# Side-chain swaps in a nanobody against an allene oxide cyclase barrel-like protein

The target is a bacterial allene oxide cyclase barrel-like domain-containing protein.

Target sequence: MANETLQTPAQGQICRSMAGLGNYNYAADGRSGVAALAGNLRGGVHFRQIGEFRDLGDGRLEGEFEHMFVTEDGSTLRTRDKSWGVAVPGTDYIVGGAAYTVVEGTGEFQDFKGTFRSWGTFAPKEGKAILRYEGQICRPD

Starting nanobody, numbered sequentially along the chain: EVQLVESGGGLVQTGDSLRLSCAASGSSSILLIMAWFRQAPGKQRELVARVIGESFASYADFAKVRFTISRDTAKQTVYLQMSSLRPEDTAVYYCAVQKKGKTYWGQGTQVTVSS

Structure prediction before any mutation:
Amino acid sequence: MANETLQTPAQGQICRSMAGLGNYNYAADGRSGVAALAGNLRGGVHFRQIGEFRDLGDGRLEGEFEHMFVTEDGSTLRTRDKSWGVAVPGTDYIVGGAAYTVVEGTGEFQDFKGTFRSWGTFAPKEGKAILRYEGQICRPD
Amino acid sequence: EVQLVESGGGLVQTGDSLRLSCAASGSSSILLIMAWFRQAPGKQRELVARVIGESFASYADFAKVRFTISRDTAKQTVYLQMSSLRPEDTAVYYCAVQKKGKTYWGQGTQVTVSS
Repeated sequence: MANETLQTPAQGQICRSMAGLGNYNYAADGRSGVAALAGNLRGGVHFRQIGEFRDLGDGRLEGEFEHMFVTEDGSTLRTRDKSWGVAVPGTDYIVGGAAYTVVEGTGEFQDFKGTFRSWGTFAPKEGKAILRYEGQICRPD
Repeated sequence: EVQLVESGGGLVQTGDSLRLSCAASGSSSILLIMAWFRQAPGKQRELVARVIGESFASYADFAKVRFTISRDTAKQTVYLQMSSLRPEDTAVYYCAVQKKGKTYWGQGTQVTVSS
């Protein structure tokens, strides 16, 4: 898995592919929650909202979160995330995504930096979301 | 111009319930974020709860067990159901909406909770 993410050792970097799915569950406060992840981040995550959402007009919104990922081997990855969403007219659903910028990591993620992204559907009435994530993060060789 | 009218405040006893209402007018498009704030004497205005879209609610810590925010989109109205009221809930409660980065405020409704 880790060796699949190598890009160009001659550039002094080792890169890891980030790809998979997440099943998200919001806590009752509507500001935090947990998710189970499949793929390269297989394991779990706790997330929390930073600050407040902003209404950009025309059903669009944006916000900020922090995620603490913990993979099955105990490695951790903490990110600061910029999120966006669009209310789907005539429904309760919000579709959206985020860009996750690495703040720090341990274990398999030691010294990794970069940004990966997600997108999916949030069902507010159920407090649930399904997100696909994709991208890569890199560290010095 | 968005205009907001709150109602439902009053004087109640500890342990009582109240339901606040706020009707919005003057917007031709959906108000994505509707919220309740409160301000006690000598304190800063603080978020109580907000709803995004039809039902995505979030709450301040003091409110998440005892208060419920909801909305009726057809009436462009947001509600705050307050239960198990305490003297520290005494405040002016303000309805707020956000549209294109600008926040609009109601005039407020007084809630007073006696011992």

All structures and outcomes here come from computation, not from experiment.

## CDR2 and CDR3

What would you expect E54N+S58Y, both in CDR2, to do to the starting design's binding?

Prediction: Probably weaken it greatly. Originally, binder Glu54 rests against target Asp92, and binder Ser58 against target Gly30 and Arg31. The mutant cannot be placed reliably on the target, so its contacts are unknown, and neither swap can be blamed alone. The starting design remains the parent, the best design so far.

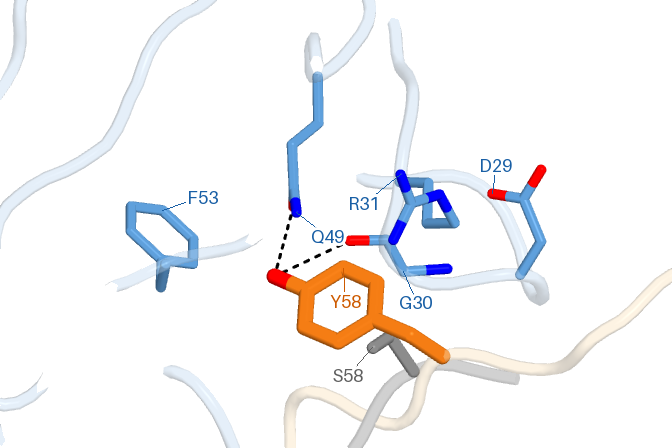
S58Y near target Asp29, Gly30 and Arg31, with the old side chain gray, the new one orange and target residues blue. In every panel, a dashed line is a polar contact in that particular model; only those that persist from model to model count as bonds in the text.

Rank K100Y, in CDR3, against the parent: which is predicted to bind more strongly?

Prediction: The parent, by far. Binder Lys100 only grazes target Asp55, Leu56 and Gly57, yet with tyrosine no dependable binding arrangement emerges. A bulky ring may be hard to fit here, though such light contacts do not explain the loss.

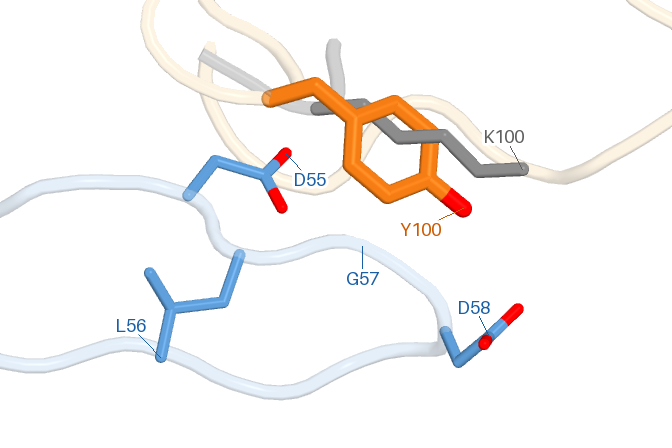
K100Y laid onto the parent's pose, beside target Asp55, Leu56, Gly57 and Asp58.

Is G53L, in CDR2, expected to favour or disfavour binding?

Prediction: It favours binding, and the mutant becomes the parent. Binder Gly53 has no consistent contact, whereas leucine reaches target Asp92 and Ile94. Covering the nonpolar Ile94 plausibly supplies the gain. Nearby, binder Glu54 trades its contact with target Asp92 for a salt bridge to target Lys125, while hydrogen bonds from binder Ser55 to target Asp92 and binder Gly101 to target Asp55 are lost.

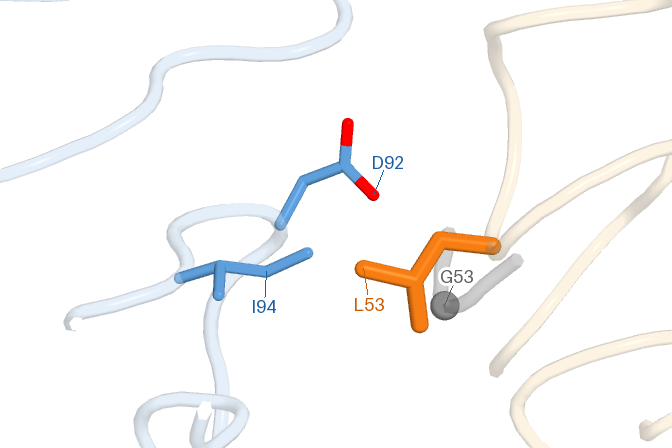
G53L with target Asp92 and Ile94.

Would you expect I52M+Q98N, in CDR2 and CDR3, to hold the target more firmly than the parent does?

Prediction: Yes, more firmly, and both swaps carry forward. Binder Met52 keeps isoleucine's contact with target Phe53 and adds target Leu61, while binder residue 98 only brushes target Asp55 before and after. Binder Leu32 and Leu53 both gain contact with target Ala87, although the Glu54 salt bridge goes. Flexible methionine may fit this hydrophobic patch better, but the two swaps are not tested apart.

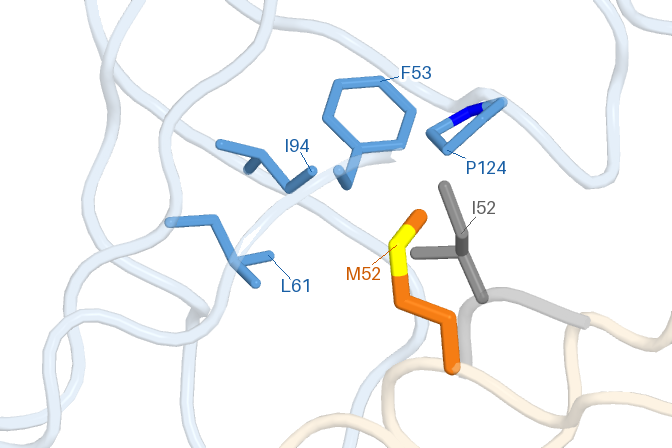
I52M among target Phe53, Leu61, Ile94 and Pro124.

## Around target Asp55

What, if anything, would you expect L32V+K100N, in CDR1 and CDR3, to do to binding strength?

Prediction: Probably nothing, so the parent stays. Binder Val32 keeps most of leucine's contacts but loses target Arg60. Binder Asn100 retains the backbone hydrogen bond to target Asp55 and the contact with Leu56, but no longer touches Gly57. Binder Ile30 gains backbone hydrogen bonds to target Gly57 and Gly59, which may offset lost packing at binder Ile33 and a lost salt bridge between binder Arg50 and target Glu52.

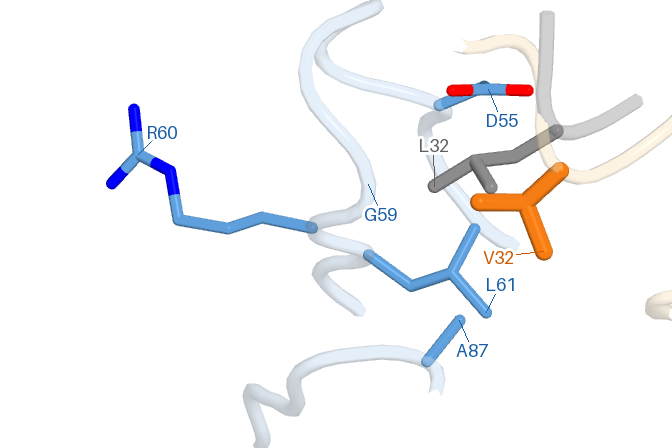
L32V with target Asp55, Gly59, Arg60, Leu61 and Ala87.

Which is predicted to bind more strongly, the parent or the CDR3 mutant K99R+T103D?

Prediction: The mutant appears stronger and becomes the parent. Binder Lys99 touches target Gly57; arginine keeps that contact and also lies against target Asp55, forming a salt bridge. Its broad, positive guanidinium group suits a carboxylate, making this the likelier source of the gain. Binder residue 103 has no lasting contact in either form, though an indirect contribution remains possible.

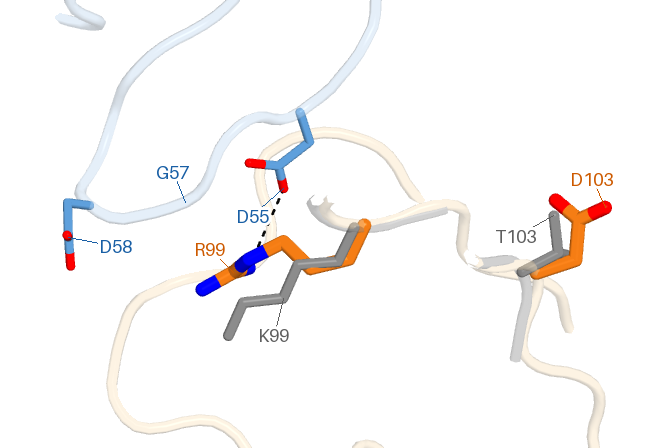
K99R+T103D with target Asp55, Gly57 and Asp58.

## Along CDR2

Would you expect S58K to favour or disfavour binding?

Prediction: It does neither, and the parent is kept. In this parent, binder Ser58 has no regular partner on the target. Lysine brings a positive charge near target Arg31, and the salt bridge from binder Arg50 to target Glu52 disappears. Both changes look unfavourable, so the contacts do not explain the even result.

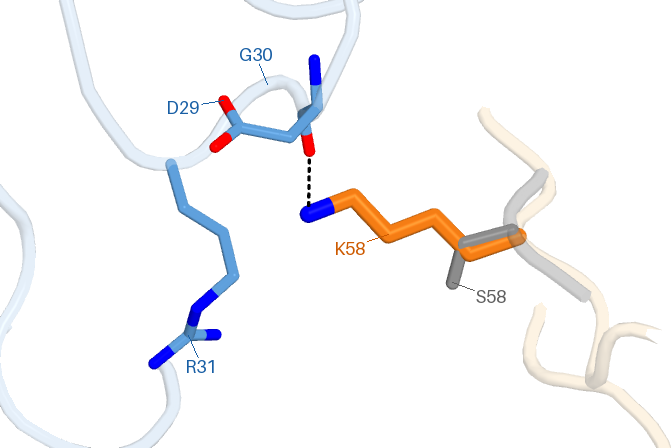
S58K near target Asp29, Gly30 and Arg31.

Is L53V expected to leave the target more firmly bound than the parent does?

Prediction: No, less firmly. Binder Leu53 spans target Ala87, Asp92, Ile94 and Pro124, while valine reaches only Asp92 and Ile94. Binder Phe56 also loses touch with target Lys125. Valine is hydrophobic too, but seems too short to cover the patch, so leucine stays.

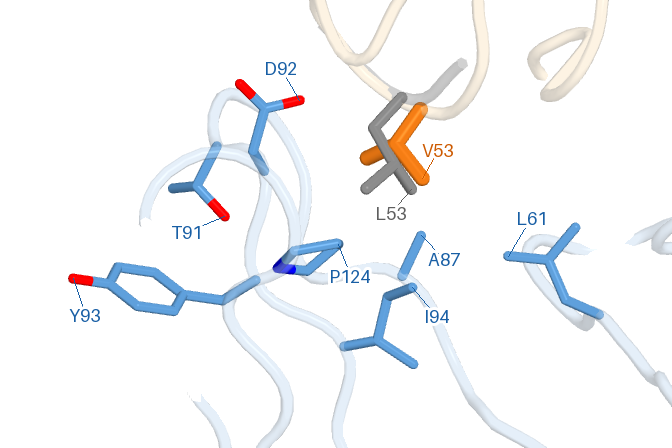
L53V with target Ala87, Asp92, Ile94 and Pro124.

## The target's strands and neighbouring loops

What would you expect K100W to do to the strength of binding?

Prediction: Probably weaken it sharply. Binder Lys100 makes a backbone hydrogen bond with target Asp55 and leans on Leu56; the tryptophan mutant has no trustworthy placement. Tyrosine fares similarly, whereas asparagine is tolerated alongside L32V. This suggests that large rings disturb the backbone pairing and that the positive charge matters less.

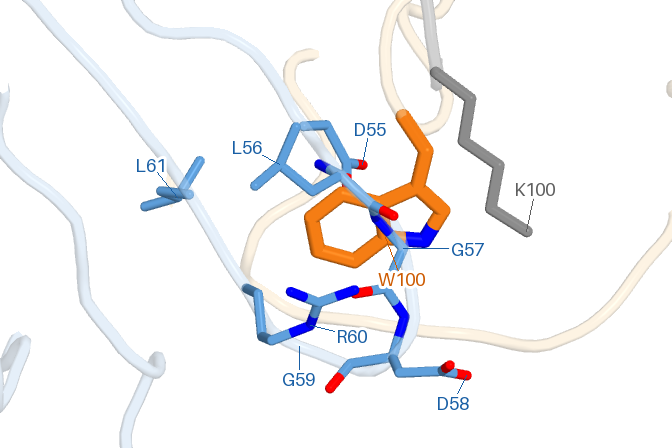
K100W laid onto the parent's pose, beside target residues Asp55 through Leu61.

Rank L32K+L53F against the parent: which has the stronger predicted binding?

Prediction: The parent, by a wide margin. Binder Leu32 sits against target Asp55, Gly59, Arg60, Leu61 and Ala87, and binder Leu53 shares Ala87. The mutant's position is too uncertain to read contacts from. Lysine may put a charge on a partly nonpolar surface, and phenylalanine may crowd its site, but their effects cannot be separated.

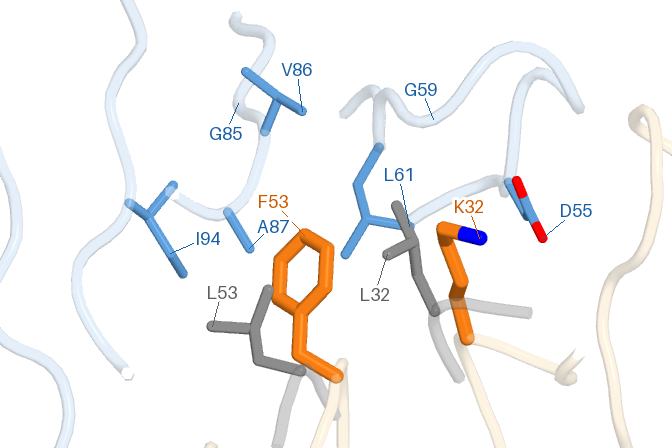
L32K+L53F with target Asp55, Leu61, Ala87 and Ile94.

Is M52L predicted to work for or against binding?

Prediction: It disfavours binding, so methionine stays. In the current parent, binder Met52 touches target Phe53 and Pro124; leucine keeps Phe53 but exchanges Pro124 for Leu61. The longer, unbranched methionine may fit better than leucine or isoleucine. Contacts alone do not settle this, since Met52 has the same partners as leucine when first introduced.

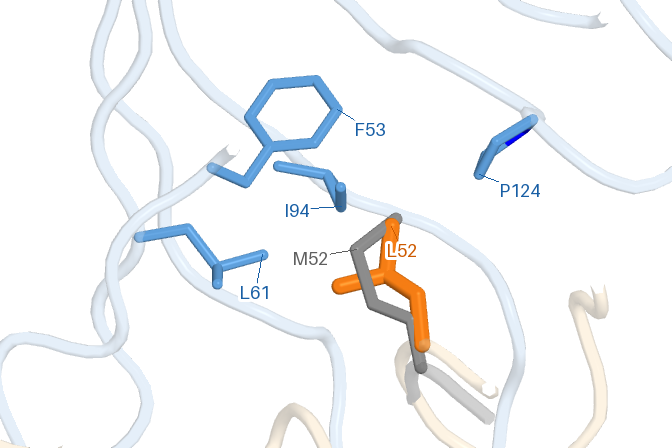
M52L among target Phe53, Leu61, Ile94 and Pro124.

Would you expect L31Y+L53V, in CDR1 and CDR2, to grip the target more firmly than the parent?

Prediction: No, far less firmly. Binder residue 31 merely skims target Asp55 as either leucine or tyrosine, and binder Val53 again misses target Pro124. Binder Arg50 now lies near the like-charged target Arg31, although binder Asn98 gains a hydrogen bond to the target Asp55 backbone. The loss exceeds that of L53V alone, suggesting that tyrosine adds a cost its own contacts do not reveal.

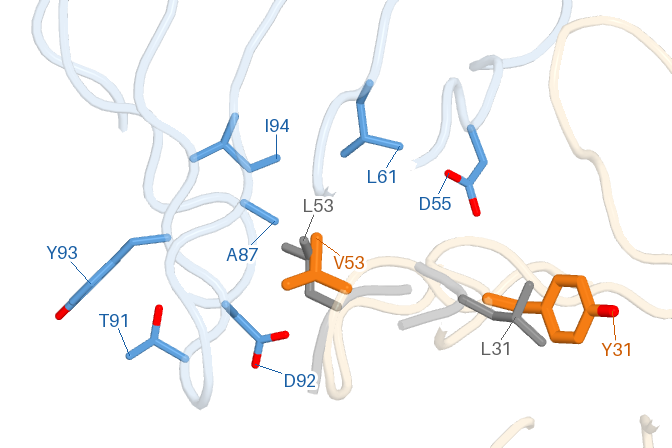
L31Y+L53V with target Asp55, Ala87, Asp92 and Ile94.

What effect, if any, would you expect L32M+R99K to have on binding?

Prediction: Probably a large weakening. Binder Met32 keeps target Asp55 and Leu61 but loses leucine's contacts with Gly59, Arg60 and Ala87. Binder Lys99 gives up arginine's salt bridge to target Asp55 and its contact with Gly57. Either loss could matter, and neither swap is kept.

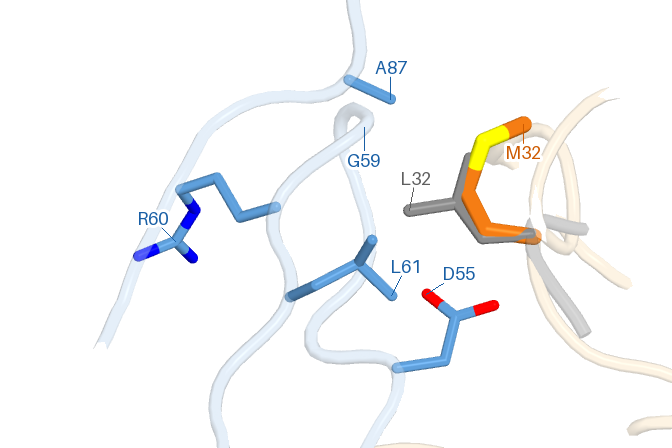
L32M with target Asp55, Gly59, Arg60, Leu61 and Ala87.

Rank L32V alone against the parent: which is expected to bind more strongly?

Prediction: The parent binds more strongly. Binder Val32 preserves the backbone hydrogen bond to target Asp55 but falls short of Arg60 and Ala87. In the neutral L32V+K100N mutant, made from an earlier parent, valine still reaches Ala87 and binder Ile30 gains contacts. The shorter side chain therefore seems costly unless something compensates.

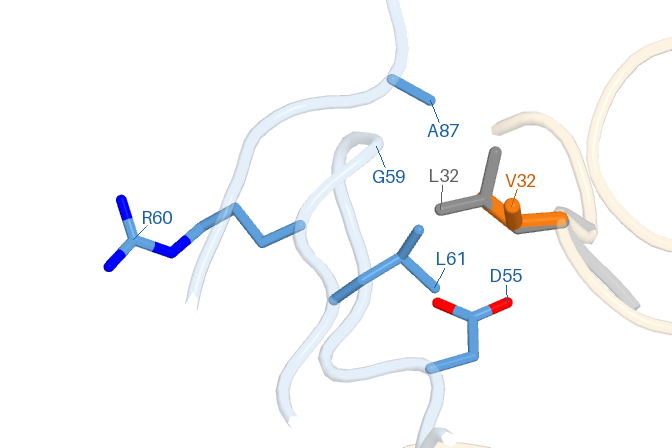
L32V beside target Asp55, Gly59, Arg60, Leu61 and Ala87.

## Around target Asp92, Pro124 and Lys125

Is F56K, in CDR2, expected to favour or disfavour binding?

Prediction: It disfavours binding. Binder Phe56 lies against target Pro124 and Lys125, and its backbone hydrogen-bonds to Asp92. Lysine loses all of this and only brushes target Tyr26, Ala27, Ala28 and Gly30. Binder Leu32 and Leu53 also lose target Ala87. A flexible, positive side chain seems a poor substitute for a ring beside proline and lysine.

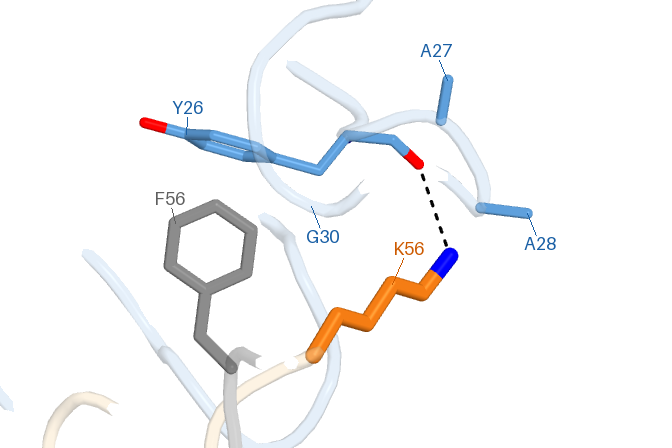
F56K with the parent laid onto the mutant's pose, near target Tyr26, Ala27, Ala28 and Gly30.

Is S55K+F56L predicted to leave the target more firmly bound than the parent does?

Prediction: No, less firmly. Binder Ser55 hydrogen-bonds to target Asp92 and Lys125; lysine keeps only the backbone bond to Asp92 and sets a like charge near Lys125. Binder Leu56 still meets target Pro124 and Lys125, but touches Asp92 without the former backbone hydrogen bond. Repulsion and lost hydrogen bonds may both contribute, and neither swap is isolated.

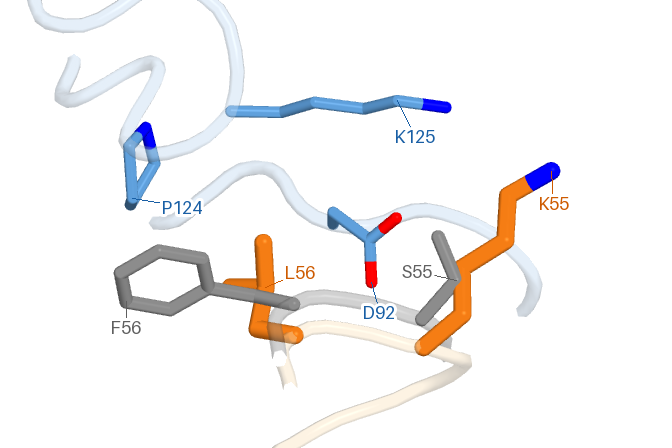
S55K+F56L with target Asp92, Pro124 and Lys125.

## The interface as a whole

The best design carries I52M+G53L+Q98N+K99R+T103D. It is predicted to bind far better than the starting nanobody, with moderate confidence in the modelled interface.

Final sequence: EVQLVESGGGLVQTGDSLRLSCAASGSSSILLIMAWFRQAPGKQRELVARVMLESFASYADFAKVRFTISRDTAKQTVYLQMSSLRPEDTAVYYCAVNRKGKDYWGQGTQVTVSS

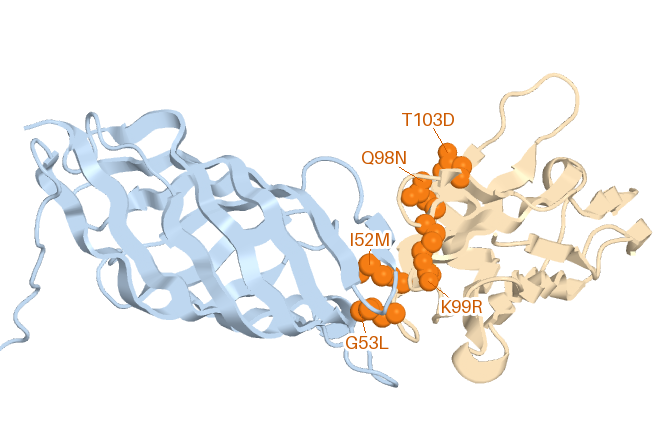
The whole final complex, with the target pale blue, the binder pale orange and side chains that differ from the start as orange spheres.

The predictions favour a binder that covers target Phe53, Leu61, Ala87, Ile94 and Pro124 with hydrophobic side chains of the right shape: leucine at binder positions 32 and 53, methionine at 52 and phenylalanine at 56. Even the conservative swaps L32V, M52L and L53V each lower predicted binding on their own.

Around that patch, the favoured design pairs binder Arg99 and the backbones of residues 32 and 100 with target Asp55. The backbone of binder residues 54 to 56 bonds to target Asp92, and the small, polar binder Ser55 bonds to target Asp92 and Lys125.

The predictions argue against large aromatic rings at binder position 100 and lysine at 56. Lysine at 32 or 55, methionine at 32, phenylalanine at 53, asparagine at 54 and tyrosine at 31 or 58 also look risky, though that evidence comes only from paired swaps.